The starting design is a nanobody that sits against a redoxin family protein from Aerococcaceae, using all three CDR loops and part of its framework. Every structure and binding outcome here is computed, and none has been measured.

Target sequence: MTSEKMNQGELAPDFNLPDIDGNMYKLSDQKGKKVYIKYWASWCPICLAGLSEIDELSKTSEDYEIVTVVSPGHNGEKNKEDFIKWFKSLNYKNMKVLVDESGKFIEDYGIRSTPTNVIVGSDGVLVKVAPGQLNKETLDQIYKEVQ

Starting nanobody: EVQLVESGGGLVQPGGSLRLSCAASGRPLSELVTAWYRQAPGKGRELVAGIITPTHTYYADSVKGRFTISRDNAKNTLYLQMNSLRPEDTAVYYCVAIEFRTEGGGYYIAGDSFYWGQGTLVTVSS

Predicted starting complex, target first:
Amino acid sequence: MTSEKMNQGELAPDFNLPDIDGNMYKLSDQKGKKVYIKYWASWCPICLAGLSEIDELSKTSEDYEIVTVVSPGHNGEKNKEDFIKWFKSLNYKNMKVLVDESGKFIEDYGIRSTPTNVIVGSDGVLVKVAPGQLNKETLDQIYKEVQ
Amino acid sequence: EVQLVESGGGLVQPGGSLRLSCAASGRPLSELVTAWYRQAPGKGRELVAGIITPTHTYYADSVKGRFTISRDNAKNTLYLQMNSLRPEDTAVYYCVAIEFRTEGGGYYIAGDSFYWGQGTLVTVSS
Repeated sequence: MTSEKMNQGELAPDFNLPDIDGNMYKLSDQKGKKVYIKYWASWCPICLAGLSEIDELSKTSEDYEIVTVVSPGHNGEKNKEDFIKWFKSLNYKNMKVLVDESGKFIEDYGIRSTPTNVIVGSDGVLVKVAPGQLNKETLDQIYKEVQ
Repeated sequence: EVQLVESGGGLVQPGGSLRLSCAASGRPLSELVTAWYRQAPGKGRELVAGIITPTHTYYADSVKGRFTISRDNAKNTLYLQMNSLRPEDTAVYYCVAIEFRTEGGGYYIAGDSFYWGQGTLVTVSS
């Protein structure tokens, strides 16, 4: 008899969000890949201190896909136009920034702080939602255990 | 419960220097995320520099190498040393203190726990 350990939990709430260039990203299309989602805000100094690391990790990561989510017009964030202009001025080239203009991501994932980490397994299961700035070493350790 | 008073703004020529100070009362700044934000005419507020953790300091790319944030815990005062000033640095500068929490070795901000100073104007003009 063979058995495989599976992630425990419910399927992550689906979303279909544009990035800052208008390209759509749908979470349910990513089954088969481990996905790390970082929720952040332009007013959050802890978040901003981590942007260069997440941008570099987005370029180099092989074990999990990385996307980030912001909610323009919600939770104190700039409106969409101002956010996109501001973010493009920073010249980060690798990180994917998804735009939750409706605020539904905040509600579906219970976002109460920034930054917040959303850990999704390759089976689409929501493994964890946890606050706090995480470094690469911690993320790599988490994703070694996530299926 | 945290009061912040900025000083040190003024008119300076391009290439000049200014040192901003922010005297805090009510709580030790060492217990808070402390930062300088600025707002240029017609623009939104932007984070300029911040002391995020005891070991991590953030600088916006536009000021790296020119600005230095520091904090004197004995005086409960936050500073911004601004060198090589440019006309685009013209803005109202705000001292900000933010309550933070830790979980699993990560730092985060919960709720809307910002304390703002009144702002000090910096004008860089020839």

Numbering runs sequentially along each chain, without an antibody scheme. Binder Val33, Leu47, Ile52, Ile98 and Ile109 gather around target Pro45, on a helix whose Leu48 and Ala49 meet CDR2. Binder Phe114 lies against target Trp43, whose backbone forms a hydrogen bond with framework Tyr37. CDR3 also makes backbone-to-backbone hydrogen bonds with target Thr114 and Gln133. This nanobody is the first working design.

The first mutant, H56F, replaces a CDR2 histidine that rests on target Ala49. Predicted binding is about the same, and His56 stays. The phenylalanine reaches target Leu48 as well as Ala49, while binder Tyr107 loses contact with target Ile46, so the gain and loss may offset each other.

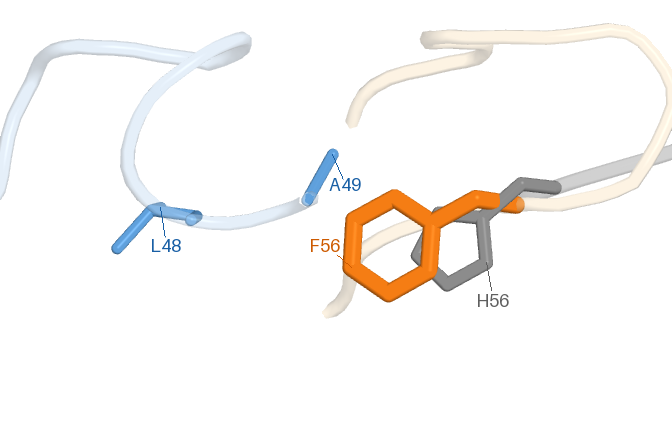
H56F beside target Leu48 and Ala49, with the old binder laid onto the new pose, the old side chain gray, the new one orange and target residues blue. The close-ups each come from a single predicted structure, whose polar contacts are dashed; the discussion ignores those that don't recur across predictions.

Y108K puts lysine in place of a CDR3 tyrosine that lies against target Ser113, Pro131 and Gly132. Predicted affinity falls, and the replacement is dropped. The mutant has no reliable pose from which to read contacts. A flexible, charged side chain may be a poor match for this uncharged patch.

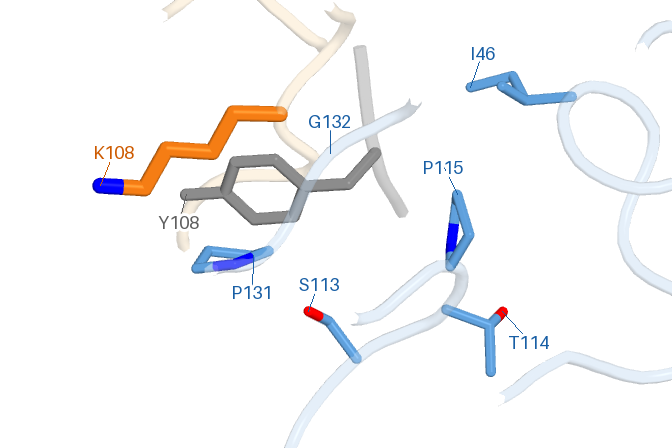
Y108K among target Ser113, Thr114, Pro115, Pro131 and Gly132.

Y107F removes the hydroxyl from the neighboring CDR3 tyrosine, which touches target Ile46 and pairs its backbone with that of Gln133. Predicted affinity is essentially unchanged, so the working design keeps tyrosine. Phenylalanine preserves both interactions, although binder Glu103 slips off target Pro131. The hydroxyl appears to contribute little.

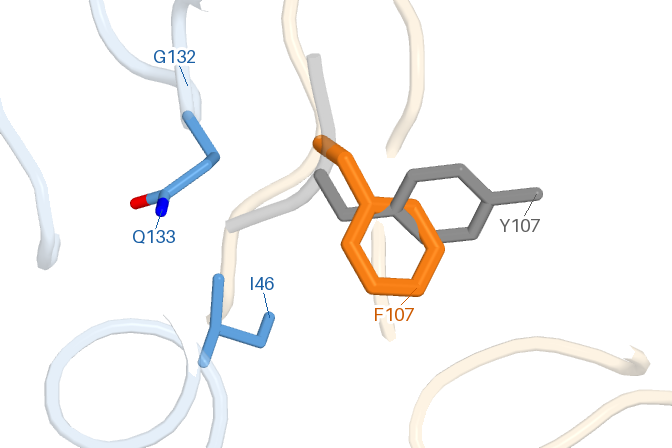
Y107F near target Ile46, Gly132 and Gln133.

Y107F+I109L repeats that replacement and alters CDR3 Ile109, which covers target Pro45 and Ile46 and shares a backbone hydrogen bond with Thr114. The pair is predicted to impair binding and is set aside. No dependable pose emerges. Since Y107F alone is neutral, suspicion falls on leucine, whose different branching may fit the helix less well.

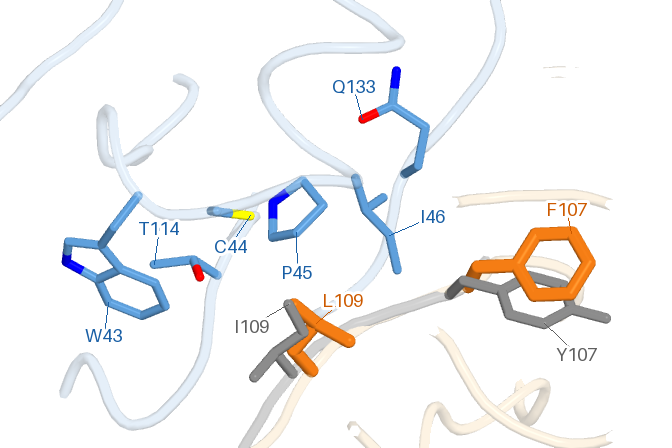
Y107F+I109L with target Pro45, Ile46, Thr114 and Gln133.

I109H exchanges the same isoleucine, over target Pro45 and Ile46, for histidine. Predicted binding is weaker, and Ile109 remains. The mutant cannot be placed with confidence. A polar ring probably suits this nonpolar surface poorly, and the leucine result suggests that shape matters too.

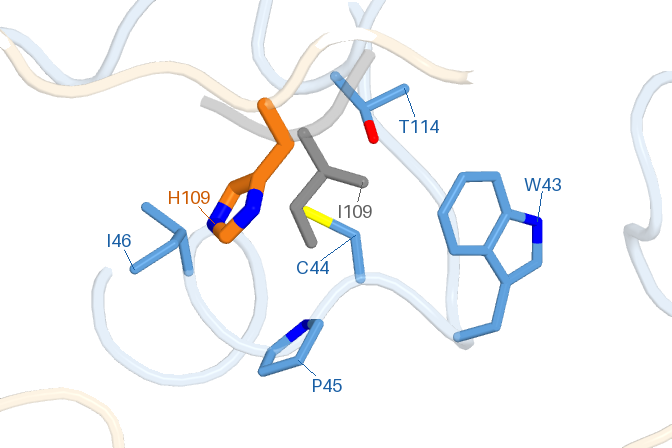
I109H beside target Trp43, Cys44, Pro45, Ile46 and Thr114.

Y107L trades the binder's aromatic ring on target Ile46 for an aliphatic side chain. This is predicted to boost binding, and Leu107 enters the working design. The Ile46 contact and the backbone bond to target Gln133 both persist, so the contacts alone do not explain the gain. Leucine may nestle against Ile46 more easily than a flat ring does.

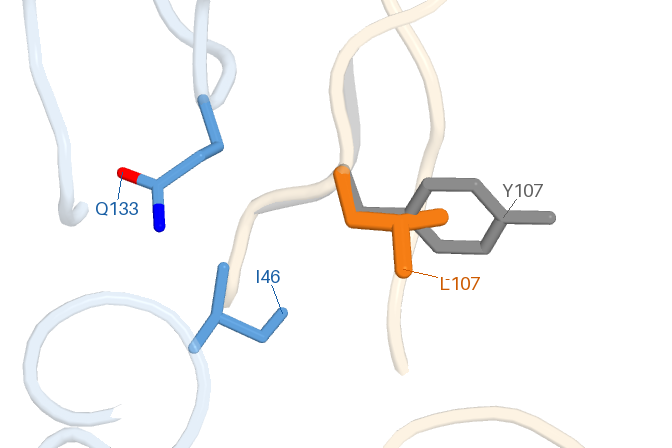
Y107L next to target Ile46 and Gln133.

With Leu107 in place, Y108I substitutes isoleucine for the tyrosine covering target Ser113, Pro131 and Gly132. Predicted affinity falls sharply, and the working design is unchanged. The pose is too uncertain to interpret. One possibility is that a branched, wholly nonpolar side chain crowds polar groups here without offering them a partner.

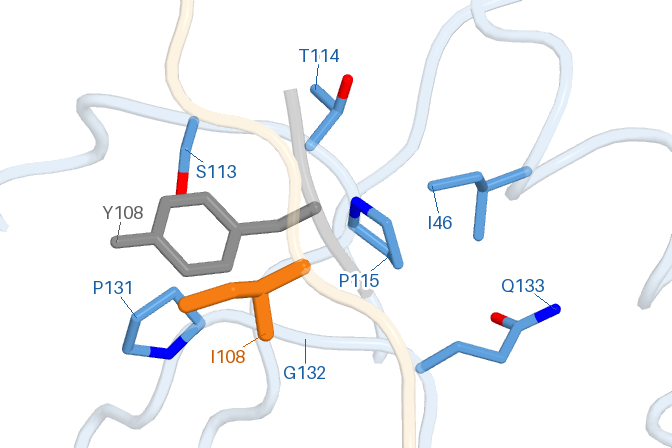
Y108I with target Ser113, Thr114, Pro115, Pro131 and Gly132.

Y108T places threonine at that same spot by target Ser113, Pro131 and Gly132. Predicted binding is stronger, and Thr108 is carried forward. It touches target Ser113 and Pro131 and forms hydrogen bonds with Ser113 and the backbone of Thr114 and Pro115. Binder Ile109 also gains contact with target Trp43 and Cys44. Threonine and isoleucine both branch at the beta carbon, so the smaller size and the hydroxyl likely make the difference. Tyrosine presumably holds its own hydroxyl too far out for these bonds.

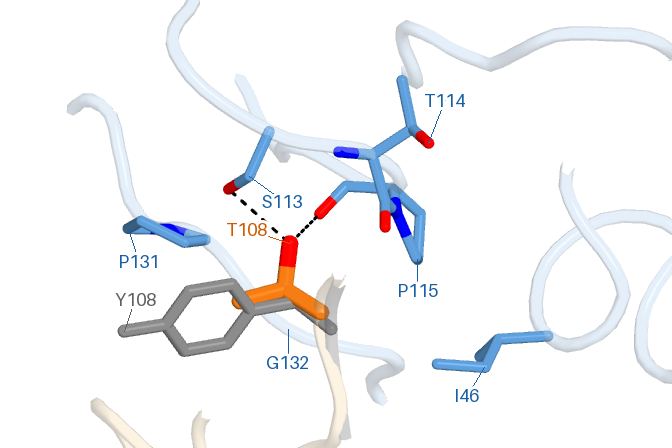
Y108T amid target Ser113, Thr114, Pro115 and Pro131.

I52V shortens a CDR2 isoleucine that presses on target Pro45 and Ile46. The replacement is expected to reduce affinity greatly and is not kept. Valine still touches both residues, leaving the size of the loss unexplained. The missing methyl group may be needed for a snug fit.

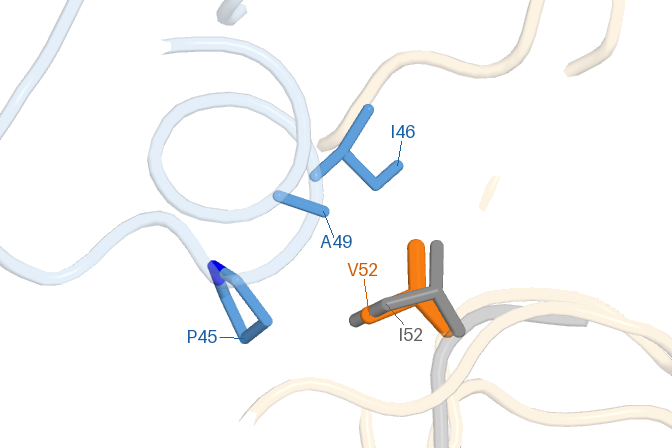
I52V facing target Pro45, Ile46 and Ala49.

In L107T, threonine takes over from the binder leucine on target Ile46. Predicted binding is much weaker, so Leu107 stays. Threonine retains that contact and the backbone bond to target Gln133, but binder Thr108 loses its hydrogen bond to the backbone of target Pro115. A short, polar residue probably covers Ile46 less well than leucine or a ring, and may shift its neighbor.

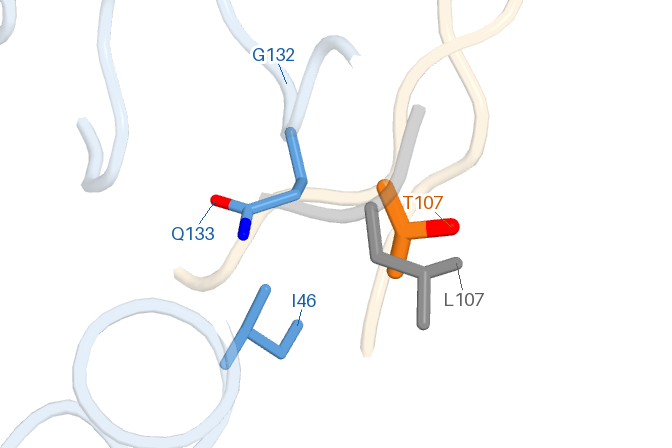
L107T alongside target Ile46, Gly132 and Gln133.

R101Y+G106L changes two CDR3 residues at the fringe of the interface: Arg101 grazes target Ser113, and Gly106 brushes target Gly132 and Gln133. Together they are predicted to diminish binding, and neither is adopted. Leu106 lies against target Gly132, Gln133 and Leu134, while Tyr101 finds no lasting contact. Losing either glycine's flexibility or arginine's charge could outweigh the added packing, but this mutant cannot separate them.

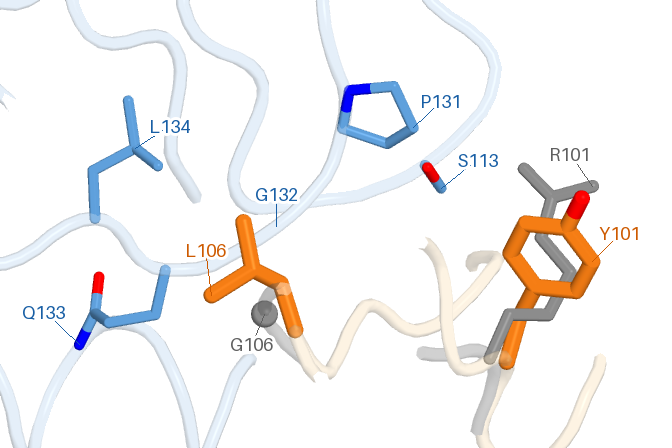
R101Y+G106L with target Ser113, Gly132, Gln133 and Leu134.

E103V+G111F also alters CDR3, where Glu103 now only skims target Pro131 and Gly132, and Gly111 hardly reaches target Trp43. Predicted affinity rises, and both replacements join the working design. Val103 settles on target Pro131, and binder Phe111 spreads across target Tyr39, Trp43, Asn75, Ile111, Arg112 and Thr114. Binder Ile109 gives up target Trp43 and Cys44. Burying more nonpolar surface is the likely benefit, though neither replacement is tested alone.

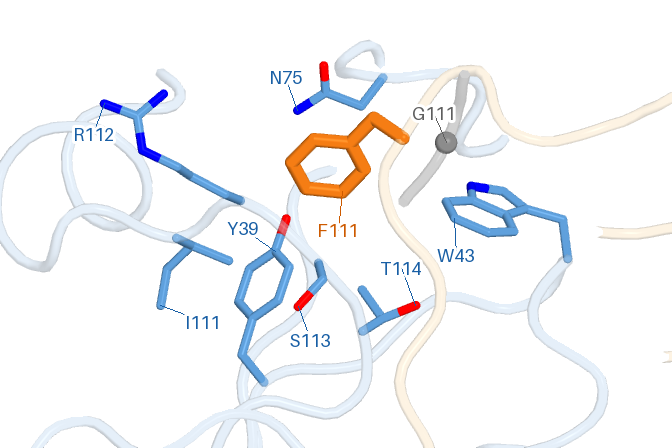
G111F among target Tyr39, Trp43, Asn75, Ile111, Arg112 and Thr114.

V33I adds a methyl group to the CDR1 valine resting on target Pro45. It is expected to enhance affinity, and Ile33 is retained. The longer side chain reaches target Ile46 as well as Pro45, plausibly filling spare room against the helix. Elsewhere, a backbone hydrogen bond appears from binder framework Arg45 to target Lys78 and may also contribute.

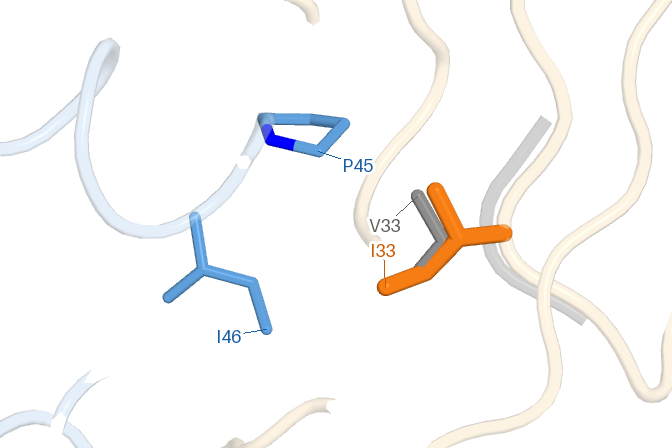
V33I against target Pro45 and Ile46.

I52T introduces a hydroxyl at binder Ile52, which at this stage leans on target Pro45. Predicted affinity falls, and isoleucine is kept. Threonine touches both Pro45 and Ile46 of the target, so no missing partner at this position explains the result, though binder Tyr58 loses target Ala49. As with valine, a shorter side chain probably fills the space less completely.

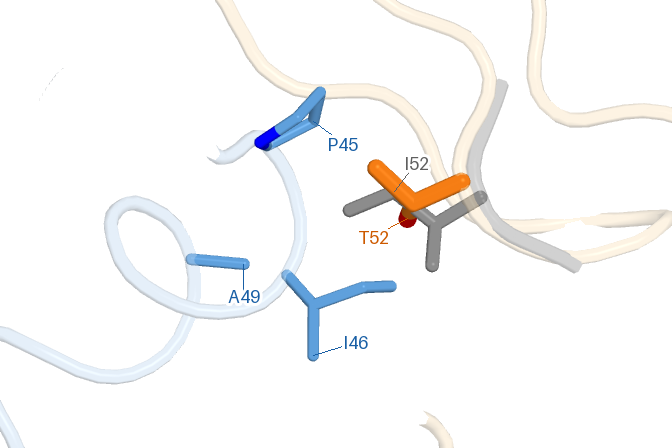
I52T near target Pro45, Ile46 and Ala49.

F114W enlarges the CDR3 ring that sits on target Trp43. This is predicted to impair binding severely, and Phe114 stays. The new tryptophan still meets Trp43, and the contacts show no clear cause. The bulkier indole may be hard to accommodate without straining the loop.

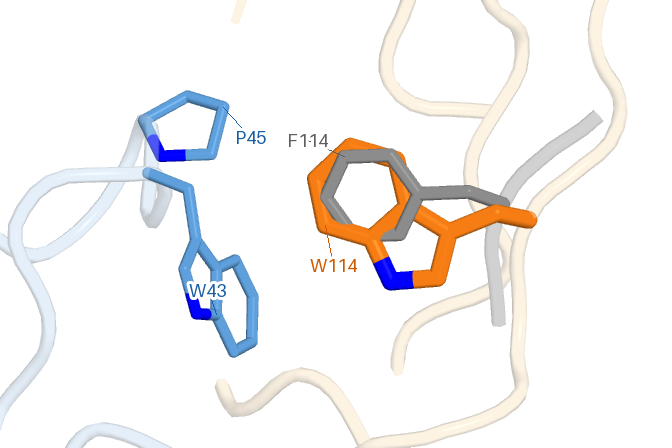
F114W beside target Trp43 and Pro45.

Y58E+I98E puts glutamates at CDR2 Tyr58, which covers target Leu48 and Ala49, and CDR3 Ile98, which touches target Pro45. Predicted binding is far weaker, and both are discarded. Glu58 keeps its neighbors, but Glu98 scarcely reaches Pro45. Binder Ile33 loses that proline, and binder Arg45 loses its bond to target Lys78. In exchange, binder Lys43 forms a salt bridge with target Asp82, and binder Leu47 and Ile109 pick up target Trp43 and Pro45, respectively. The cost of placing charge against a nonpolar helix likely dominates, though each glutamate's share is unknown.

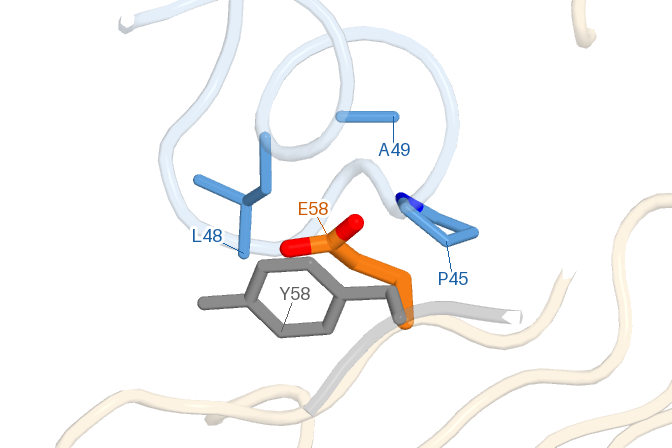
Y58E with target Pro45, Leu48 and Ala49.

The best design in the series is V33I+E103V+Y107L+Y108T+G111F. Its predicted binding is far stronger than that of the start, and its interface is modelled with confidence.

Final sequence: EVQLVESGGGLVQPGGSLRLSCAASGRPLSELITAWYRQAPGKGRELVAGIITPTHTYYADSVKGRFTISRDNAKNTLYLQMNSLRPEDTAVYYCVAIEFRTVGGGLTIAFDSFYWGQGTLVTVSS

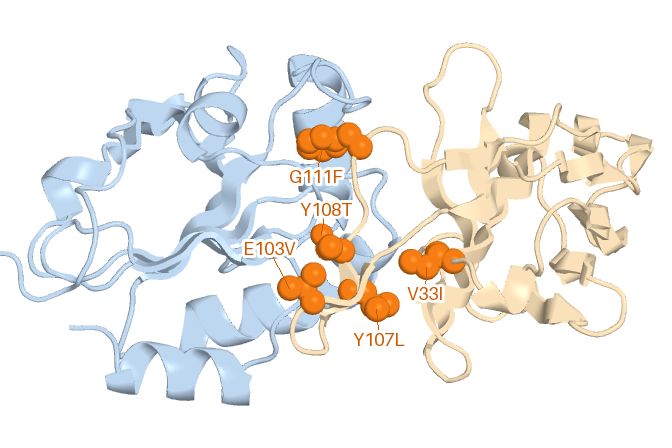
The whole final complex, with the target pale blue, the binder pale orange and side chains that differ from the start as orange spheres.

The predictions favor a binder that covers the target helix at Pro45, Ile46, Leu48 and Ala49 with closely fitted, largely nonpolar side chains. That means isoleucine at binder positions 33, 52, 98 and 109, leucine at 47 and 107, and tyrosine at 58. Around target Trp43 they favor binder Phe111 and Phe114, with Tyr37 bonding to the target backbone. Binder Val103 sits on target Pro131, although it and Phe111 are supported only as a pair.

The favored polar interactions lie mainly along CDR3. The backbone at binder 107 and 109 pairs with target Gln133 and Thr114, and between them a small hydroxyl-bearing residue, Thr108, bonds to the target's Ser113 to Pro115 loop.

The predictions argue against shorter side chains at binder 52, threonine at 107, lysine or isoleucine at 108, histidine and probably leucine at 109, and tryptophan at 114. They also disfavor R101Y+G106L and the paired glutamates facing the helix. Touching more of the target does not by itself raise predicted affinity, which seems to depend on how well each side chain's size, shape and polarity match its site.